The target is a protein annotated as "transposase and inactivated derivatives, IS30 family", and the sequence used here may be just one domain of it.

Target sequence: MNKFFDLDNRKKLQFLLSDGFSLTIIQKKLNITRSILYTELKRGLTAEEYQNRQYVKYSPVKAIVSEIKKYVGEDSWDVVKEACYEKRDL

The site combines the target's N-terminal segment with a helical region near its C-terminus, where hydrophobic side chains such as I64, I68, Y71, V79 and V80 lie among charged ones. The binder is a 119-residue nanobody.

Starting nanobody: EVQLVESGGGLVQPGGSLRLSCAASGRTDDTIFMGWFRQAPGQEREFVALIISSSGRTDYSDSAKGRFTISRDNAKNTVYLQMNSLKPEDTGVYFCAASSLETVPPLYWGQGTQVTVSS

A model of the two together, with the target as the first chain:
Amino acid sequence: MNKFFDLDNRKKLQFLLSDGFSLTIIQKKLNITRSILYTELKRGLTAEEYQNRQYVKYSPVKAIVSEIKKYVGEDSWDVVKEACYEKRDL
Amino acid sequence: EVQLVESGGGLVQPGGSLRLSCAASGRTDDTIFMGWFRQAPGQEREFVALIISSSGRTDYSDSAKGRFTISRDNAKNTVYLQMNSLKPEDTGVYFCAASSLETVPPLYWGQGTQVTVSS
């Protein structure tokens, strides 16, 4: 379960990834385990991006949307996704 | 923070109707949606209905379609679930939920209101 990645920490992760820090350094800077970090990367990347280790493409918006999907399920996903991407500060 | 208080649950006969209310307070302007989930004994919590905060667009689970209607009164920060043609299978605790982009977890839950459909 996610206990660390609020919006502020997701933006911090995005910044560190964009600046080219290794995952090991990011773990130390955020004080999190490798498991917590990989779980969040899966949330903020498409399956293809994650598989290809394209971590600079990590998106806080995609991560939030992916987490919400867990609660609403597949039936309402399109409606929720559309609403999330319509907000201007996503 | 968002606080959610459900009301309107009760005992009703099959075929009857109930209207659930969810009063929201706090920072409700940051929500993406509000919605209803339910949990029957021995089951996991399941989605029932949602309403998108910005557009008012609604969506329903297959079991709710045609019988339940979610609506909103913005002046009261209250979301309603009108439940018609109730069946024993609708029995459970109904939870109001609200999404947030800024917090962990990204959902707030109410305490739940019991709905019992029994002859």

Each variant is made from the best design so far, the working design, and compared with it. Mutations are always in the nanobody, and numbering runs sequentially along each chain, without an antibody scheme. All structures and changes in binding come from computation, with no measurement to confirm them.

## Position 57

What does R57Y do in CDR2?

Prediction: binding is reduced. R57 rests against target V79 and forms a salt bridge with target E82. Tyrosine cannot supply that positive charge, a plausible reason for the drop, though the variant cannot be placed reliably on the target.

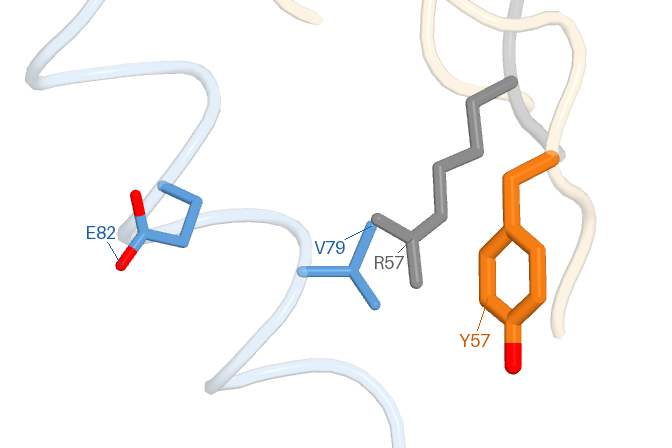
R57Y beside target V79 and E82, with the old side chain gray, the new one orange and the target's residues blue. Each close-up shows one of several predicted models, with close polar atoms joined by dashes; only those that persist from model to model count as bonds in the text.

## Changes in every CDR

How does D30E+I52L+D59G+P106V compare?

Prediction: binding is essentially unchanged, so the starting design stays. V106 touches the same target residues as the proline, E67, I68 and Y71. L52 keeps target V79 and A83 but loses V80, which the nanobody's L50 picks up. Positions 30 and 59 contribute little contact before or after.

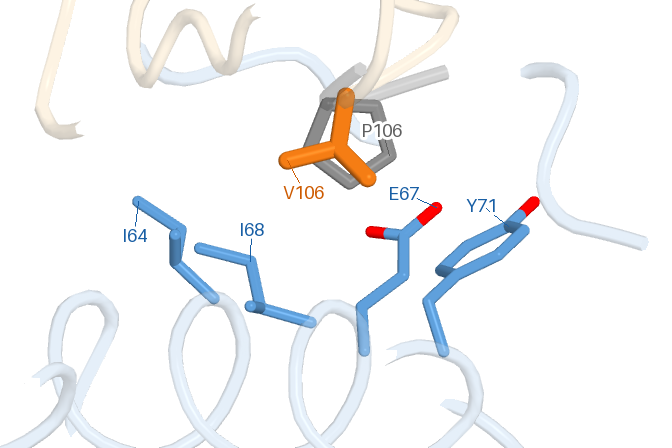
P106V with target I64, E67, I68 and Y71.

## CDR2 and CDR3 together

What comes of L50N+I52P+S100L+L101F?

Prediction: the variant scores far below the working design and has no dependable pose. Originally, I52 sits on target V79, V80 and A83, and L101 on target I64 and K87, while L50 and S100 only graze the surface. Proline may distort CDR2, or the larger CDR3 side chains may crowd the site, but the causes cannot be separated.

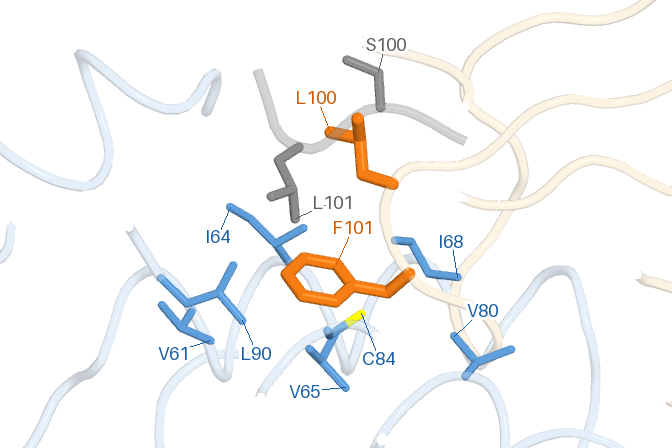
L101F and S100L, with the variant overlaid on the earlier design's pose, near target I64, I68, V80 and C84.

## Positions 31, 101 and 107

Does T31I+L101I+L107N help or hurt?

Prediction: affinity decreases. In the working design, T31 brushes target K87, L101 meets target I64 and K87, and L107 lies against target Y71. The variant's pose is too uncertain to show what happens to these contacts.

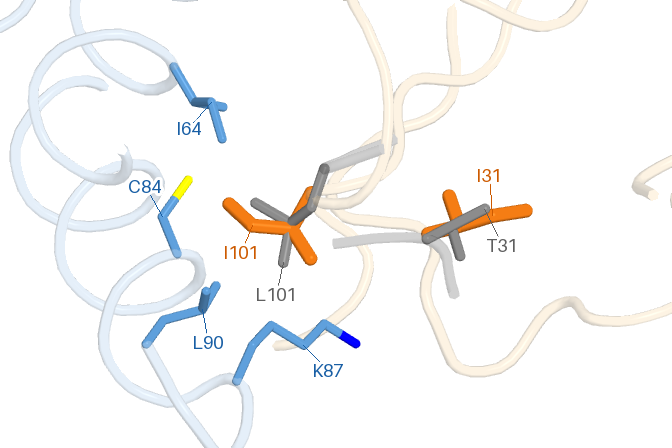
L101I and T31I with target I64, C84, K87 and L90.

## Position 99

What is the effect of S99F in CDR3?

Prediction: binding is improved, and this becomes the working design. The serine has no stable contact, whereas phenylalanine reaches target I64, I68 and V80. The ring probably covers a hydrophobic patch that serine is too small and polar to use. Other contacts shift too: the nanobody's L101 gains target L7, and its F47 replaces F33 against target V72.

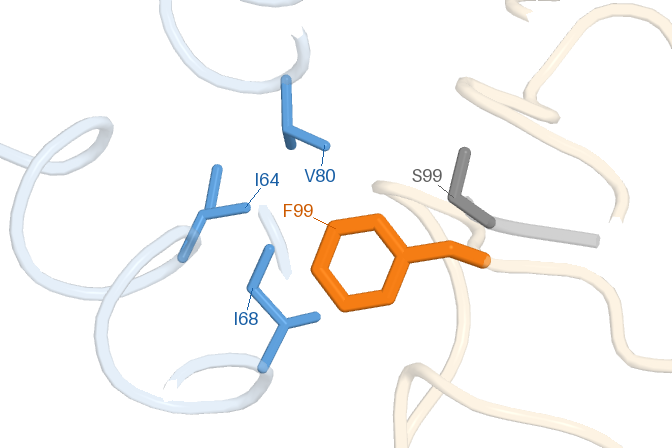
S99F with target I64, I68 and V80.

## Position 53 and CDR3

How does S53W+L101I+V104A+L107N fare?

Prediction: it is superior by the score, and all four mutations carry forward. I101 keeps target I64 and K87 and adds C84, giving up the leucine's packing and backbone hydrogen bond with target L7. A104 retains valine's contacts with target N2, K3, F4 and D6 and adds F5, perhaps because a smaller side chain lets the loop settle closer.

N107 only skims target Y71, which the nanobody's F99 now touches, and position 53 still has no lasting contact. No single mutation can take the credit.

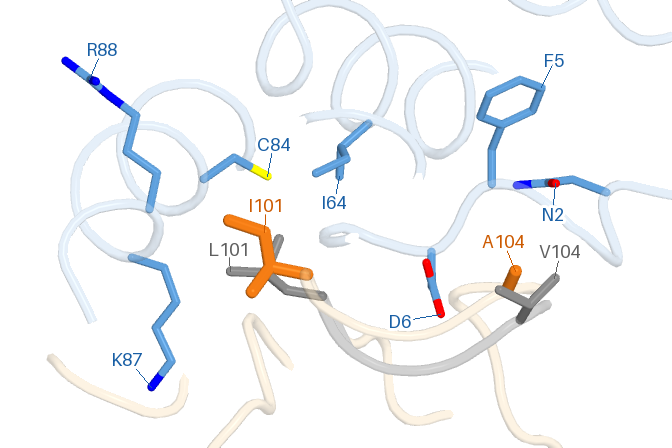
L101I and V104A with target N2, F5, D6, I64, C84 and K87.

## Position 31

What does T31I do on its own?

Prediction: the calculation disfavors it. The faint contact between this CDR1 position and target K87 disappears, and the nanobody's I52 loses target V80, although its N107 gains packing on Y71. These small shifts explain little. The result does suggest that T31I contributed to the earlier drop when combined with L101I+L107N.

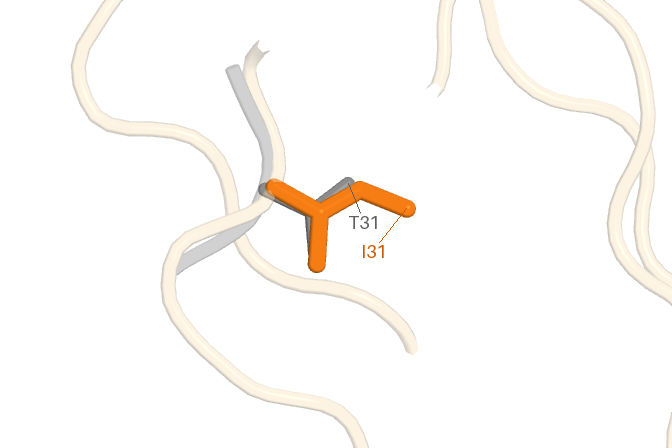
T31I, with no target residue near enough to draw.

## Position 30 and CDR3

Where does D30S+I101F+P105N+P106S land?

Prediction: affinity decreases sharply. F101 touches target L7 and I64 but abandons C84 and K87. S106 trades proline's packing on target E67 and I68 for a hydrogen bond to E67, while positions 30 and 105 keep their contacts. Lost packing and a floppier CDR3, stripped of two prolines, may outweigh the new polar bond.

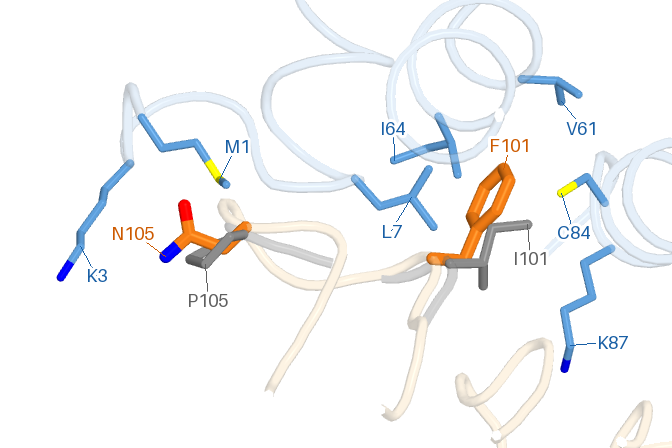
I101F and P105N with target M1, K3, L7, I64, C84 and K87.

## Along CDR3

What follows from I101L+E102F+A104S+P106D?

Prediction: binding is greatly reduced. D106 replaces proline's packing with a negative charge near target E67, a likely repulsion. S104 holds only D6 of the target's N2–D6 stretch. L101 shifts from target C84 and K87 toward I68, and F102 loses the backbone hydrogen bond to target L7, moving to I64, C84 and R88. The loop seems to have pulled away from the target's N-terminus.

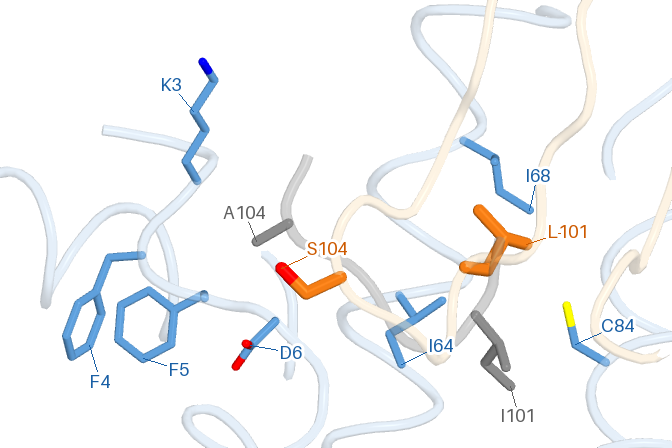
I101L and A104S with target K3, F4, F5, D6, I64, I68 and C84.

## Position 29

Does D29S in CDR1 matter?

Prediction: binding is about the same, and the mutation is not kept. Both residues hydrogen-bond to target K87 through the backbone, which may be why the side chain makes little difference.

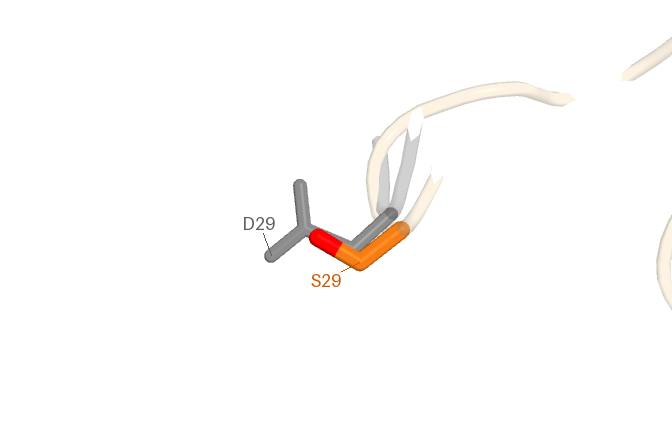
D29S, with no target residue within drawing range.

## Position 102

What about E102Y in CDR3?

Prediction: it scores level with the working design and is set aside. Tyrosine keeps the packing on target L7 and both touches and hydrogen-bonds to target D89. However, the backbone hydrogen bond to L7 goes, as does the one from the nanobody's D29 to target K87. Gains and losses appear to cancel.

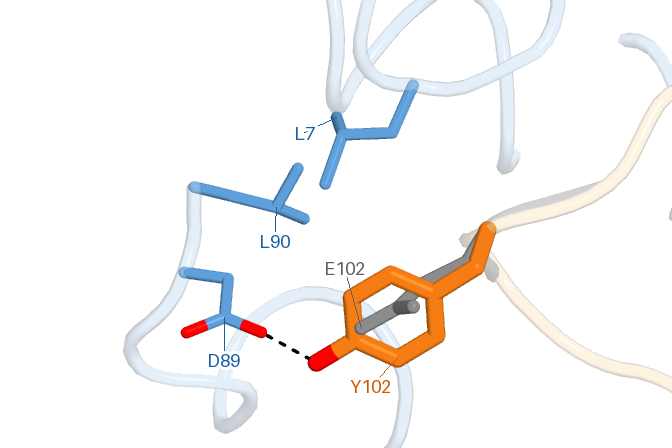
E102Y with target L7, D89 and L90.

## Size and charge in CDR3

How does I101V+E102S+A104R+N107Q score?

Prediction: it is far inferior by the score, with no trustworthy pose. A104 normally nestles against target N2–D6, where a long arginine may not fit. Shortening I101 and E102 could also weaken packing around target I64 and L7, while N107 has little contact to lose. Which mutation matters most is unresolved.

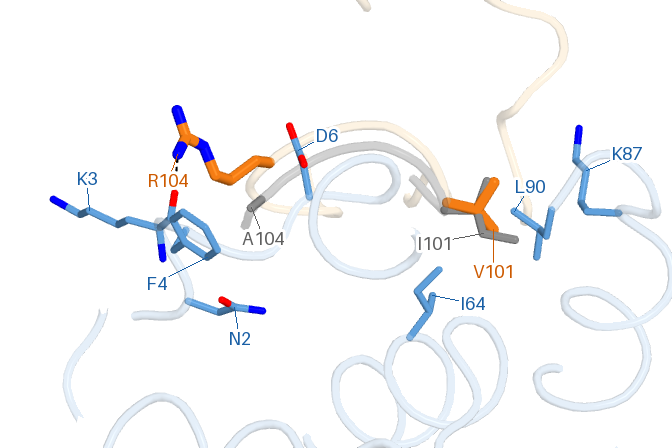
A104R and I101V with target N2, K3, F4, D6, I64 and K87.

## Positions 33, 102 and 103

What happens with F33L+E102Y+T103R?

Prediction: affinity increases, making this the working design. In CDR1, L33 leaves the phenylalanine's contacts with target I68 and V72, keeps V80 and adds A83. The nanobody's L50 gains target V79, and its I52 trades V80 for E82. Y102 again bonds to target D89, while R103, like threonine, only brushes target F5 and D6.

Since E102Y alone was neutral, the gain probably involves the other mutations or the combination. Leucine may suit the space beside the F99 ring, but no variant tests it alone.

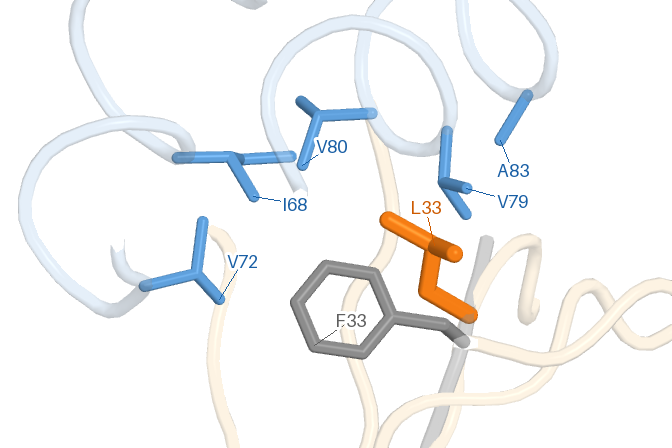
F33L with target I68, V72, V79, V80 and A83.

## Positions 33, 55 and 106

What does L33P+S55N+P106R do?

Prediction: binding is strongly reduced, and the complex cannot be modelled with confidence. The mutations replace L33, which sits on target V80 and A83, and P106, which sits on target E67 and I68. S55 hardly reaches target E82. Disturbing two packed positions, one with a backbone-constraining proline, is a plausible cause.

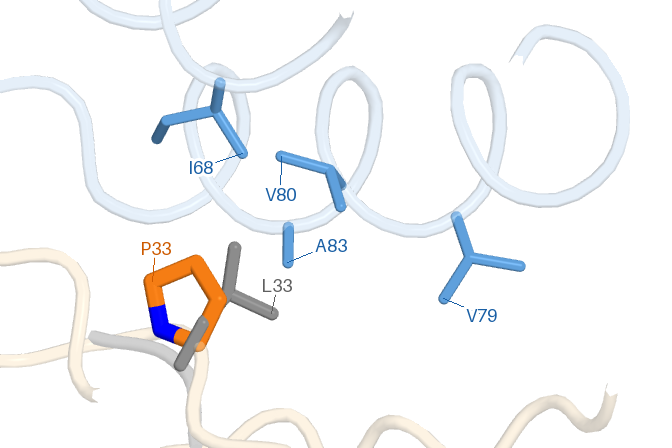
L33P with target I68, V79, V80 and A83.

## Aromatic side chains

How does the calculation treat L50V+D59F+F99W+P105F?

Prediction: the variant is heavily disfavored, and its placement is uncertain. Phenylalanine cannot make D59's side-chain hydrogen bond to target S76, and valine shortens L50's reach toward target V79. Tryptophan may be too large where F99 meets target I68 and Y71. P105 has only glancing contacts, but may help shape the loop.

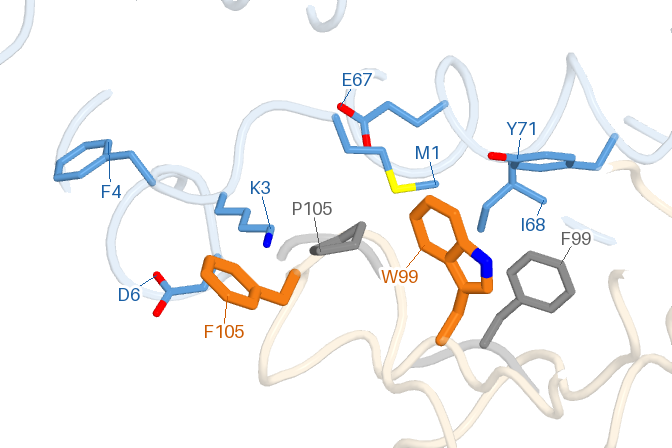
F99W and P105F with target K3, F4, D6, E67, I68 and Y71.

## Positions 101, 103 and 104

What is the result of I101L+R103G+A104T?

Prediction: it scores far below the working design. T104 retains only D6 from the target's N2–D6 stretch, echoing the variant with serine here. G103 loses a light touch on target F5 and may loosen the loop, while L101 exchanges target L90 for C84. Contacts from the nanobody's L33, L50 and I52 also thin out, suggesting a wider shift.

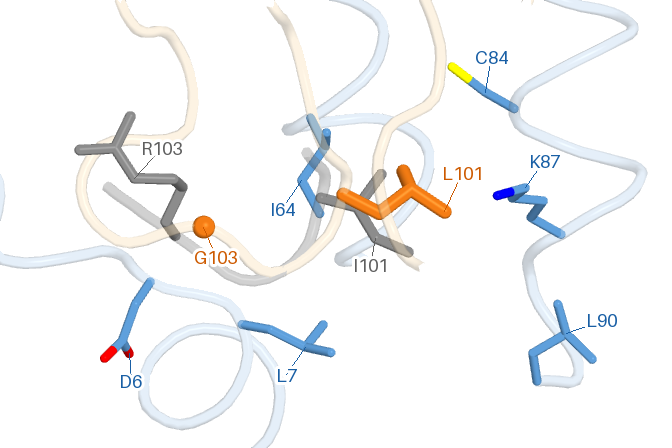
I101L and R103G with target D6, L7, I64, C84, K87 and L90.

## The resulting design

The best design carries F33L+S53W+S99F+L101I+E102Y+T103R+V104A+L107N. Its predicted binding is far better than that of the starting nanobody, and its interface is modelled with confidence.

Final nanobody: EVQLVESGGGLVQPGGSLRLSCAASGRTDDTILMGWFRQAPGQEREFVALIIWSSGRTDYSDSAKGRFTISRDNAKNTVYLQMNSLKPEDTGVYFCAAFSIYRAPPNYWGQGTQVTVSS

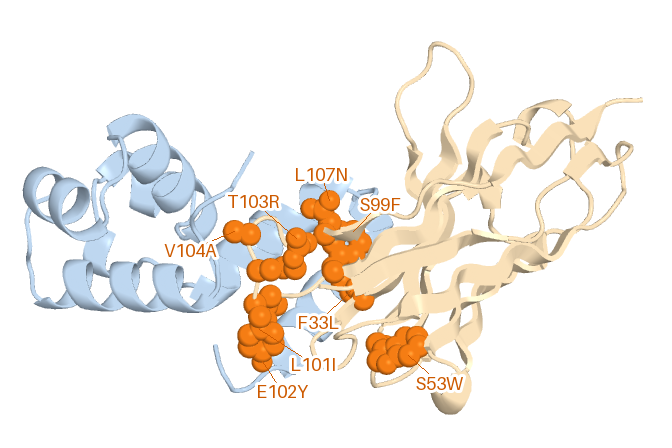
The whole final complex, with the target pale blue, the nanobody pale orange and side chains that differ from the start as orange spheres.

## What this target wants

The predictions favor hydrophobic coverage of the target's helical face. The clearest case is phenylalanine at nanobody position 99, against target I68 and Y71. Aliphatic side chains at 32, 33, 50 and 52 cover target V79, V80, A83 and C84, while isoleucine at 101 meets target I64, K87 and L90. Framework F37, F47 and W109 add packing around target Y71 and V72.

In CDR3, the favored designs have a small nonpolar residue at 104 against target N2–D6, and proline at 106 against target E67 and I68, where valine was tolerated in one combination. Polar contacts complete the interface: R57 pairs with target E82, and S54, D59, Y102 and N107 hydrogen-bond to target E86, S76, D89 and Y71, respectively.

The calculations argue against tyrosine at 57 and isoleucine at 31, each tested alone. With less certainty, because they appeared only in combinations, they also disfavor polar or charged residues at 104 and 106, and proline at 33 or 52.